Design review of a minibinder against the BFN domain of Arabidopsis thaliana bifunctional nuclease 2

The starting design was a 70-residue minibinder that lay along a strand of its target, the BFN domain of Arabidopsis bifunctional nuclease 2. Nothing was measured experimentally; all structures and binding effects were computational predictions.

Target sequence: CVHNNPQGGNLPNYAPHSAIVLKMEDGTGLLLPIIVLEMPSVLLMAAMTNVQIARPTMYQVVKDMVDKMGYEVRLVRVTTRVHEAYFAELYLSKVGDKSDCVSFDLRPSDAINIAVRCKVPIQVNKYLAYSDGMRV

Starting binder sequence: NYLKIRIRIFFFSKKAKSEDEIIRLIIKAYKASEKERKKKGKKGKNRVSVYIDPETGQKITVYAFEYEPN

A model of the two together, with the target as the first chain:
């Protein structure tokens, strides 16, 4: 039996995929690949290469809001994976009082974008790196 | 218990594949990018390379960044 689909026609319109790969700098050489949408990757590349973007990104808005509230970004951590989603945390502390700190849950791609704009450390949970990391 | 990292960004020019296949392609592209870096001895803060997978023909552009927090 032959089943043709004369109505189908169009193939799905796929956007290109991208990935952010975090390489552990502890001598293990482990790689943690995180598959992400293209736009966060493009915005990360822009931040890493100091390309100016005409209108503020939401990452810049977050940085500006944190600054105006009297806080500063301290670091970003990639913490765990639940099913197919990686989780990250953005850590803030009050300017002049490091004991006053808060954290926010974010996707790793967004947390990394904020971290590079703020020039703060990006860290990966050791257990996550060992469980999900890939050797090259 | 947290590790310091380096960042690599990969862009794929073809339609989506399974996550497992994408990860395998990322590893191949990473190996090729690192072999090129070591062979050339370049000391690059930002480096671009292109990997074309011989088995699938898929093109992967790799951007390698040195990230230095304050």
């Amino acid at each position: 039996c032959v089943h043709n689909n004369p109505q189908g026609g169009n193939l799905p319109n796929y956007a290109p995929h991208s990935a952010i790969v975090l390489k552990m700098e502890d001598g293990t050489g482990l790689l943690l690949p995180i598959i992400v949408l293209e736009m966060p990757s493009v915005l990360l590349m822009a931040a890493m290469t100091n390309v100016q973007i005409a209108r503020p990104t939401m990452y810049q808005v977050v940085k500006d809001m944190v600054d105006k509230m009297g806080y500063e970004v301290r670091l970003v951590r990639v913490t765990t994976r639940v099913h197919e989603a990686y989780f990250a945390e953005l850590y803030l502390s009050k300017v002049g009082d490091k004991s006053d700190c808060v954290s926010f849950d974010l996707r790793p791609s967004d947390a990394i974008n904020i971290a590079v704009r703020c020039k703060v450390p990006i860290q990966v949970n050791k257990y996550l790196a060992y469980s999900d990391g890939m050797r090259v | 218990n947290y590790l310091k990292i380096r960042i690599r960004i990969f862009f794929f020019s073809k339609k989506a594949k399974s996550e497992d296949e994408i990860i395998r392609l990322i590893i191949k592209a990473y190996k090729a990018s690192e072999k090129e870096r070591k062979k050339k001895g370049k000391k690059g803060k930002n480096r671009v390379s292109v990997y074309i997978d011989p088995e699938t023909g898929q093109k992967i552009t790799v951007y390698a960044f040195e990230y230095e927090p304050n």

The binder's first strand paired with the target through backbone hydrogen bonds from R6, R8, F10 and F12 to target K23, V21, A19 and H17. Binder I5 sat among target L22, M24, I122 and V124. The binder's first helix covered target P33, I35 and M134, while its third strand and tail ran across target M45, M48 and V120. Each variant was made from the template, meaning the best design up to that point.

Against the target, the F12K form was predicted to perform on a par with the template, which stayed unchanged. Lysine lost the ring's contacts with target H17 and S18 but kept the backbone hydrogen bond to H17, suggesting that the ring contributed little.

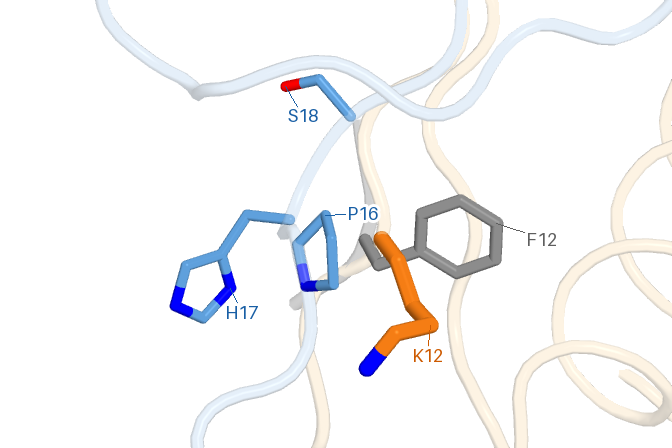
F12K beside target P16, H17 and S18, with the old side chain gray, the new one orange and target residues blue. Each close-up shows one of several predicted models, with close polar atoms joined by dashes; the discussion ignores those that don't recur across predictions.

Computed scoring placed F12R level with the template, and it was not kept. Arginine also preserved only the backbone bond to target H17. With both long, charged side chains tolerated, this position appeared to work mainly through its backbone.

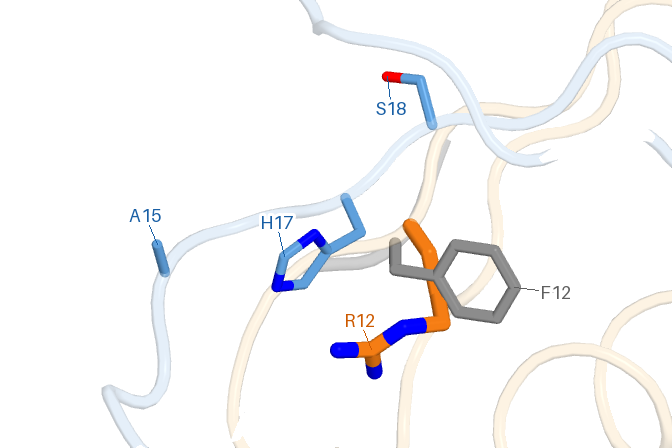
F12R with target A15, H17 and S18.

Relative to the template, Y63V strengthened the predicted association, and this variant became the template. In the binder's third strand, tyrosine had rested against target M45, which valine only grazed. Elsewhere, binder A16 and Y30 gained hydrogen bonds to target H17 and K23, while binder F11 and F12 lost contact with target S18. A small, strand-favoring side chain may have let the binder settle better, since the local contact alone did not explain the gain.

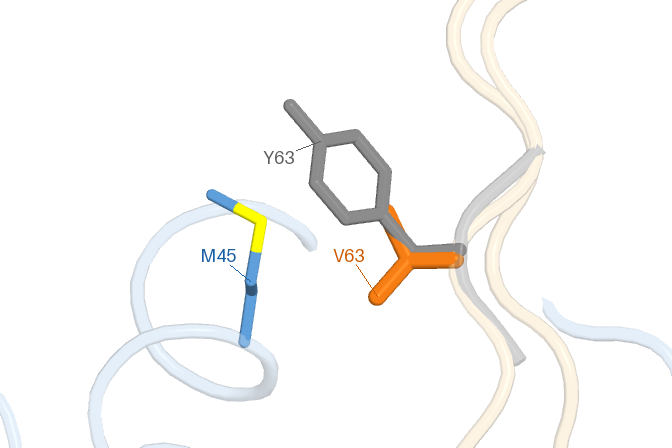
Y63V with target M45.

Swapping in N1Q was expected to leave an equally good binder, so the template stood. Glutamine at the binder's N-terminus kept the backbone bond to target K126 and added contact with that residue, apparently of little value at a chain end.

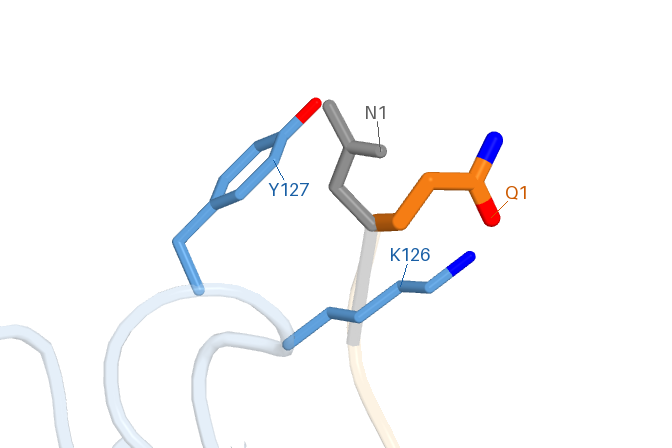
N1Q with target K126 and Y127.

The variant combining I5Y and I22Q showed poorer predicted binding and was dropped. Tyrosine touched target I122 and hydrogen-bonded to its backbone, but gave up isoleucine's contacts with target L22, K23, M24 and V124. Nearby, binder L3 lost its backbone bond to target V124. In the helix, Q22 retained contact with target H17 and I35. A ring too bulky for the hydrophobic patch seemed the likelier cause, though neither replacement was tried alone.

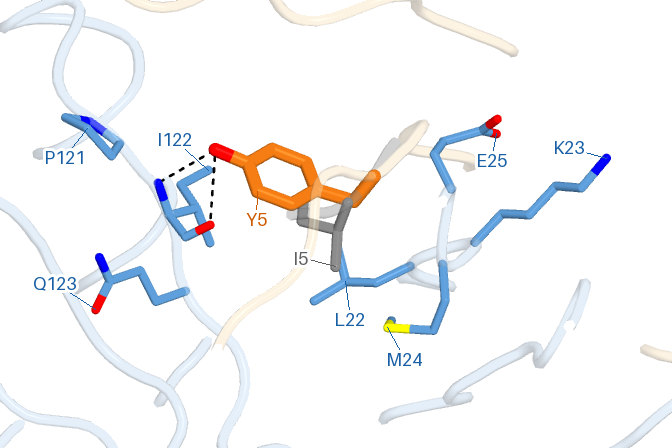
I5Y with target L22, K23, M24, I122 and their neighbors.

The form carrying I27L and N70E performed on a par with the template in the predictions and was not adopted. Leucine met target M134 and V136 from the helix, as isoleucine had. Glutamate at the binder's C-terminus added a salt bridge to target K119, which may have been too exposed to water to count for much.

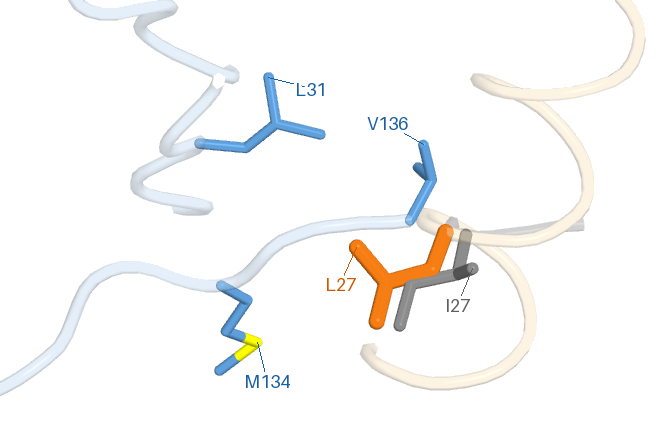
I27L with target L31, M134 and V136.

Computed scoring put A16G below the template, and alanine stayed. In the loop before the binder's helix, A16 had made a backbone hydrogen bond to target H17. Glycine lost it and only brushed target N13, while binder E19 and I22 lost contact with target I35 and H17, respectively. Glycine's flexibility plausibly loosened the loop and the start of the helix.

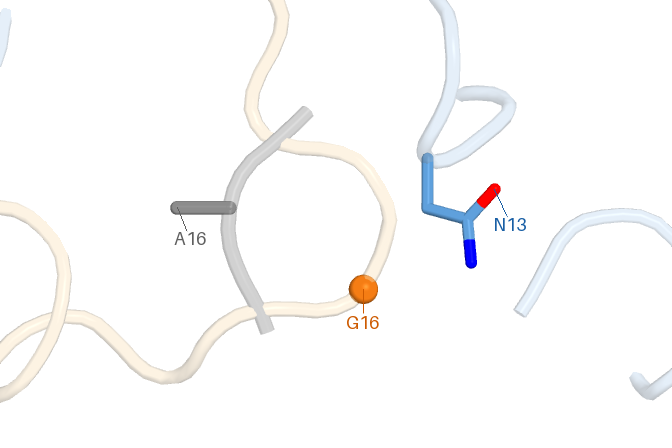
A16G near target N13, with the old binder laid onto the new pose.

Together, L3K and N70Q did not appreciably alter the predicted association, and neither was carried forward. Binder K3 kept leucine's contacts and formed a salt bridge with target D26, but also lay close to target K126, so attraction and repulsion may have cancelled. Binder Q70 engaged target K119 just as asparagine had.

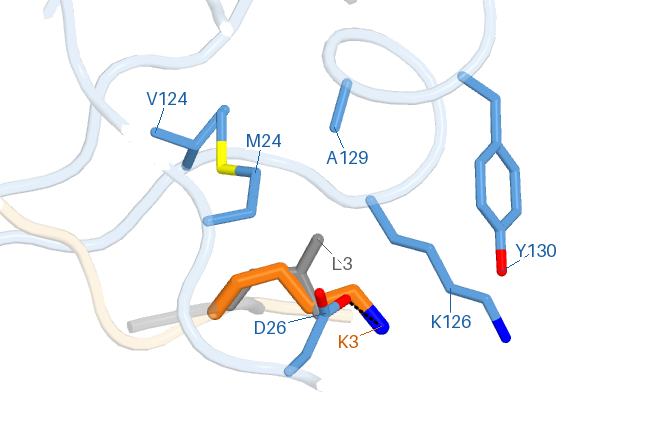
L3K with target M24, D26, V124, K126 and nearby residues.

Swapping in R6N and I26W was predicted to leave a far weaker binder, and the template was retained. Asparagine kept the strand pairing but reduced the salt bridge with target E25 to a hydrogen bond. Tryptophan in the helix reached beyond target V21 to L31 and P33, while binder A16 and I22 lost their interactions with target H17. The missing charge, a helix displaced by the large ring, or both could have been responsible.

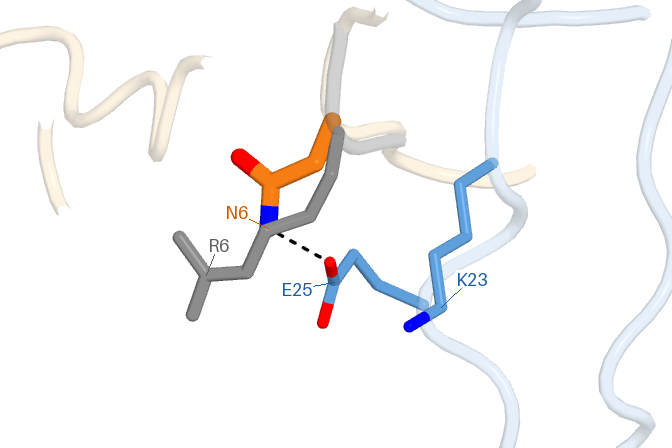
R6N with target K23 and E25.

The variant with R6E and R8P showed far poorer predicted binding and was discarded. Glutamate formed a salt bridge with target K23 but placed a negative charge near target E25, arginine's former partner. Proline touched target V21 and retained a backbone bond to it, although it lacks an amide hydrogen and generally suits strands poorly. Binder N1 lost its backbone bond to target K126, and binder Y2 left target R77 and Q123. Charge repulsion and strand distortion were both plausible and could not be separated.

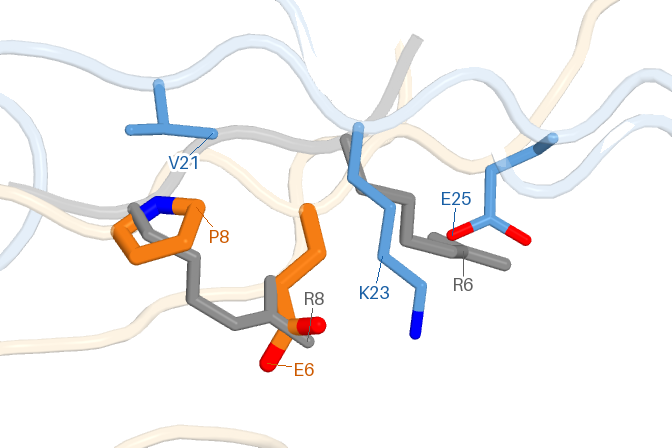
R6E and R8P with target V21, K23 and E25.

The form carrying R8Y and E19K was predicted to perform slightly better than the template and replaced it. Tyrosine kept the backbone bond to target V21 and added contact with target K23. In the helix, E19 had leaned on target I35 close to the negatively charged target E84; lysine made only glancing contact with either, but removed the like-charge pairing. Either change might have supplied the small gain.

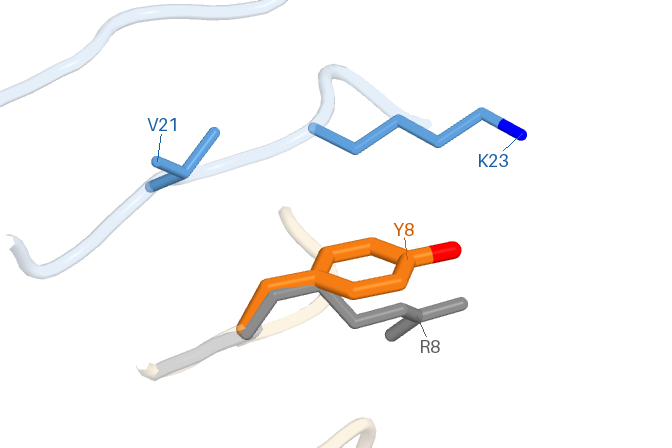
R8Y with target V21 and K23.

Computed scoring left K15N level with the template, which kept its lysine. That loop residue had hardly reached the target, whereas asparagine nestled against target Y14 through H17 and hydrogen-bonded to the backbone of Y14, A15 and H17. The richer contacts did not explain the flat result, though polar groups must shed water to form such bonds.

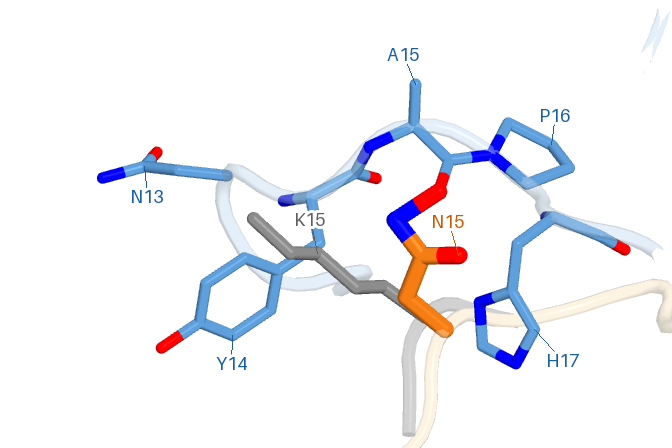
K15N with target N13, Y14, A15, P16 and H17.

Relative to the template, Y8L with F11R slightly strengthened the predicted association, and both were carried forward. Leucine kept the backbone bond to target V21 but lost tyrosine's contact with target K23. Arginine exchanged phenylalanine's contacts with target S18, S41, V42 and M45 for a salt bridge with target E38. This part of the target offered both a nonpolar surface and an acidic partner, but the paired change left the source of the gain open.

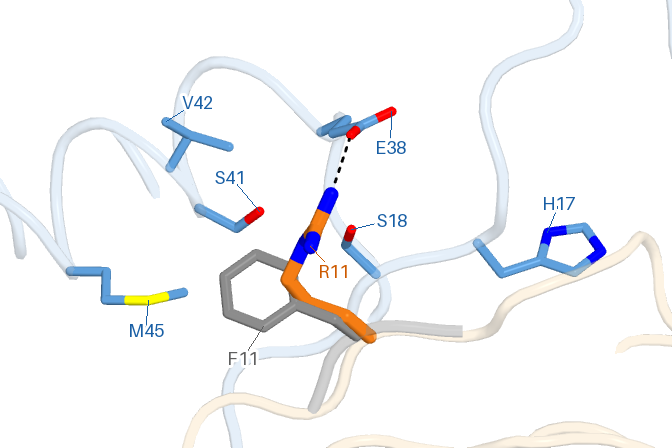
F11R with target S18, E38, S41, V42 and M45.

Swapping in R11F was expected to leave an equally good binder, and the template kept arginine. With binder L8 still present, phenylalanine gave up the salt bridge to target E38 and recovered contact with target S41, V42 and M45. The two ways of filling this position thus appeared interchangeable. That hinted at Y8L as the source of the preceding gain, although the margin was too slight for certainty.

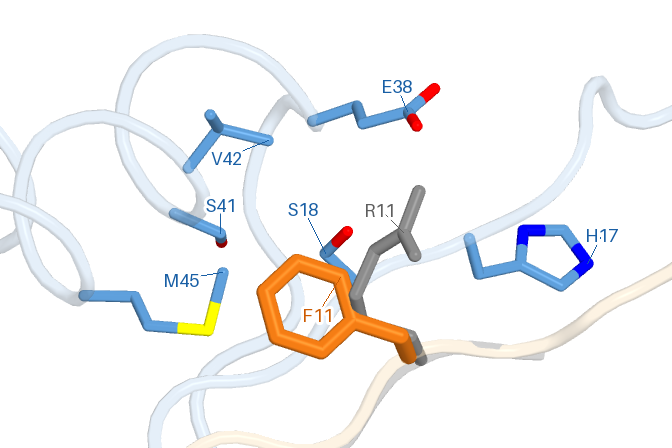
R11F with target E38, S41, V42 and M45.

The best design overall was the variant produced by Y8L and F11R, which differed from the start by R8L, F11R, E19K and Y63V. It was predicted to bind far better than the starting design, with a confidently modelled interface in which binder K19 formed a salt bridge with target E84.

Final binder sequence: NYLKIRILIFRFSKKAKSKDEIIRLIIKAYKASEKERKKKGKKGKNRVSVYIDPETGQKITVVAFEYEPN

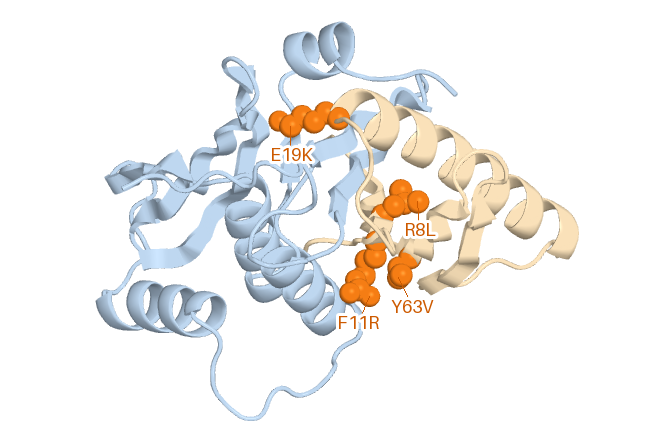
The whole final complex, with the target pale blue, the binder pale orange and the side chains that differ from the start as orange spheres.

The predictions favored a binder whose first strand paired with the target backbone from H17 to E25, flanked by hydrophobic contacts. These came from binder I5 against target L22, M24, I122 and V124, binder I9 against target L44 and M45, and the binder's aromatic F65 and Y67 around target M48. In the helix, binder I22, I23, I27 and Y30 covered target L31, P33, I35, M134 and V136. Several of these positions were never varied, so their roles rested on modelled contacts alone.

Among the binder positions that were varied, the predictions favored valine over tyrosine at 63 and alanine over glycine at 16. Less certainly, they favored leucine at 8 and positive side chains at 6 and 19, facing target E25 and E84. Binder positions 11 and 12 accepted either phenylalanine or arginine, and extra polar contacts at the chain ends or position 15 brought no evident benefit. Besides glycine at 16, the changes to avoid were large rings at 5 or 26, loss of the positive charge at 6 and proline in the pairing strand, with the caution that each was seen only alongside another replacement.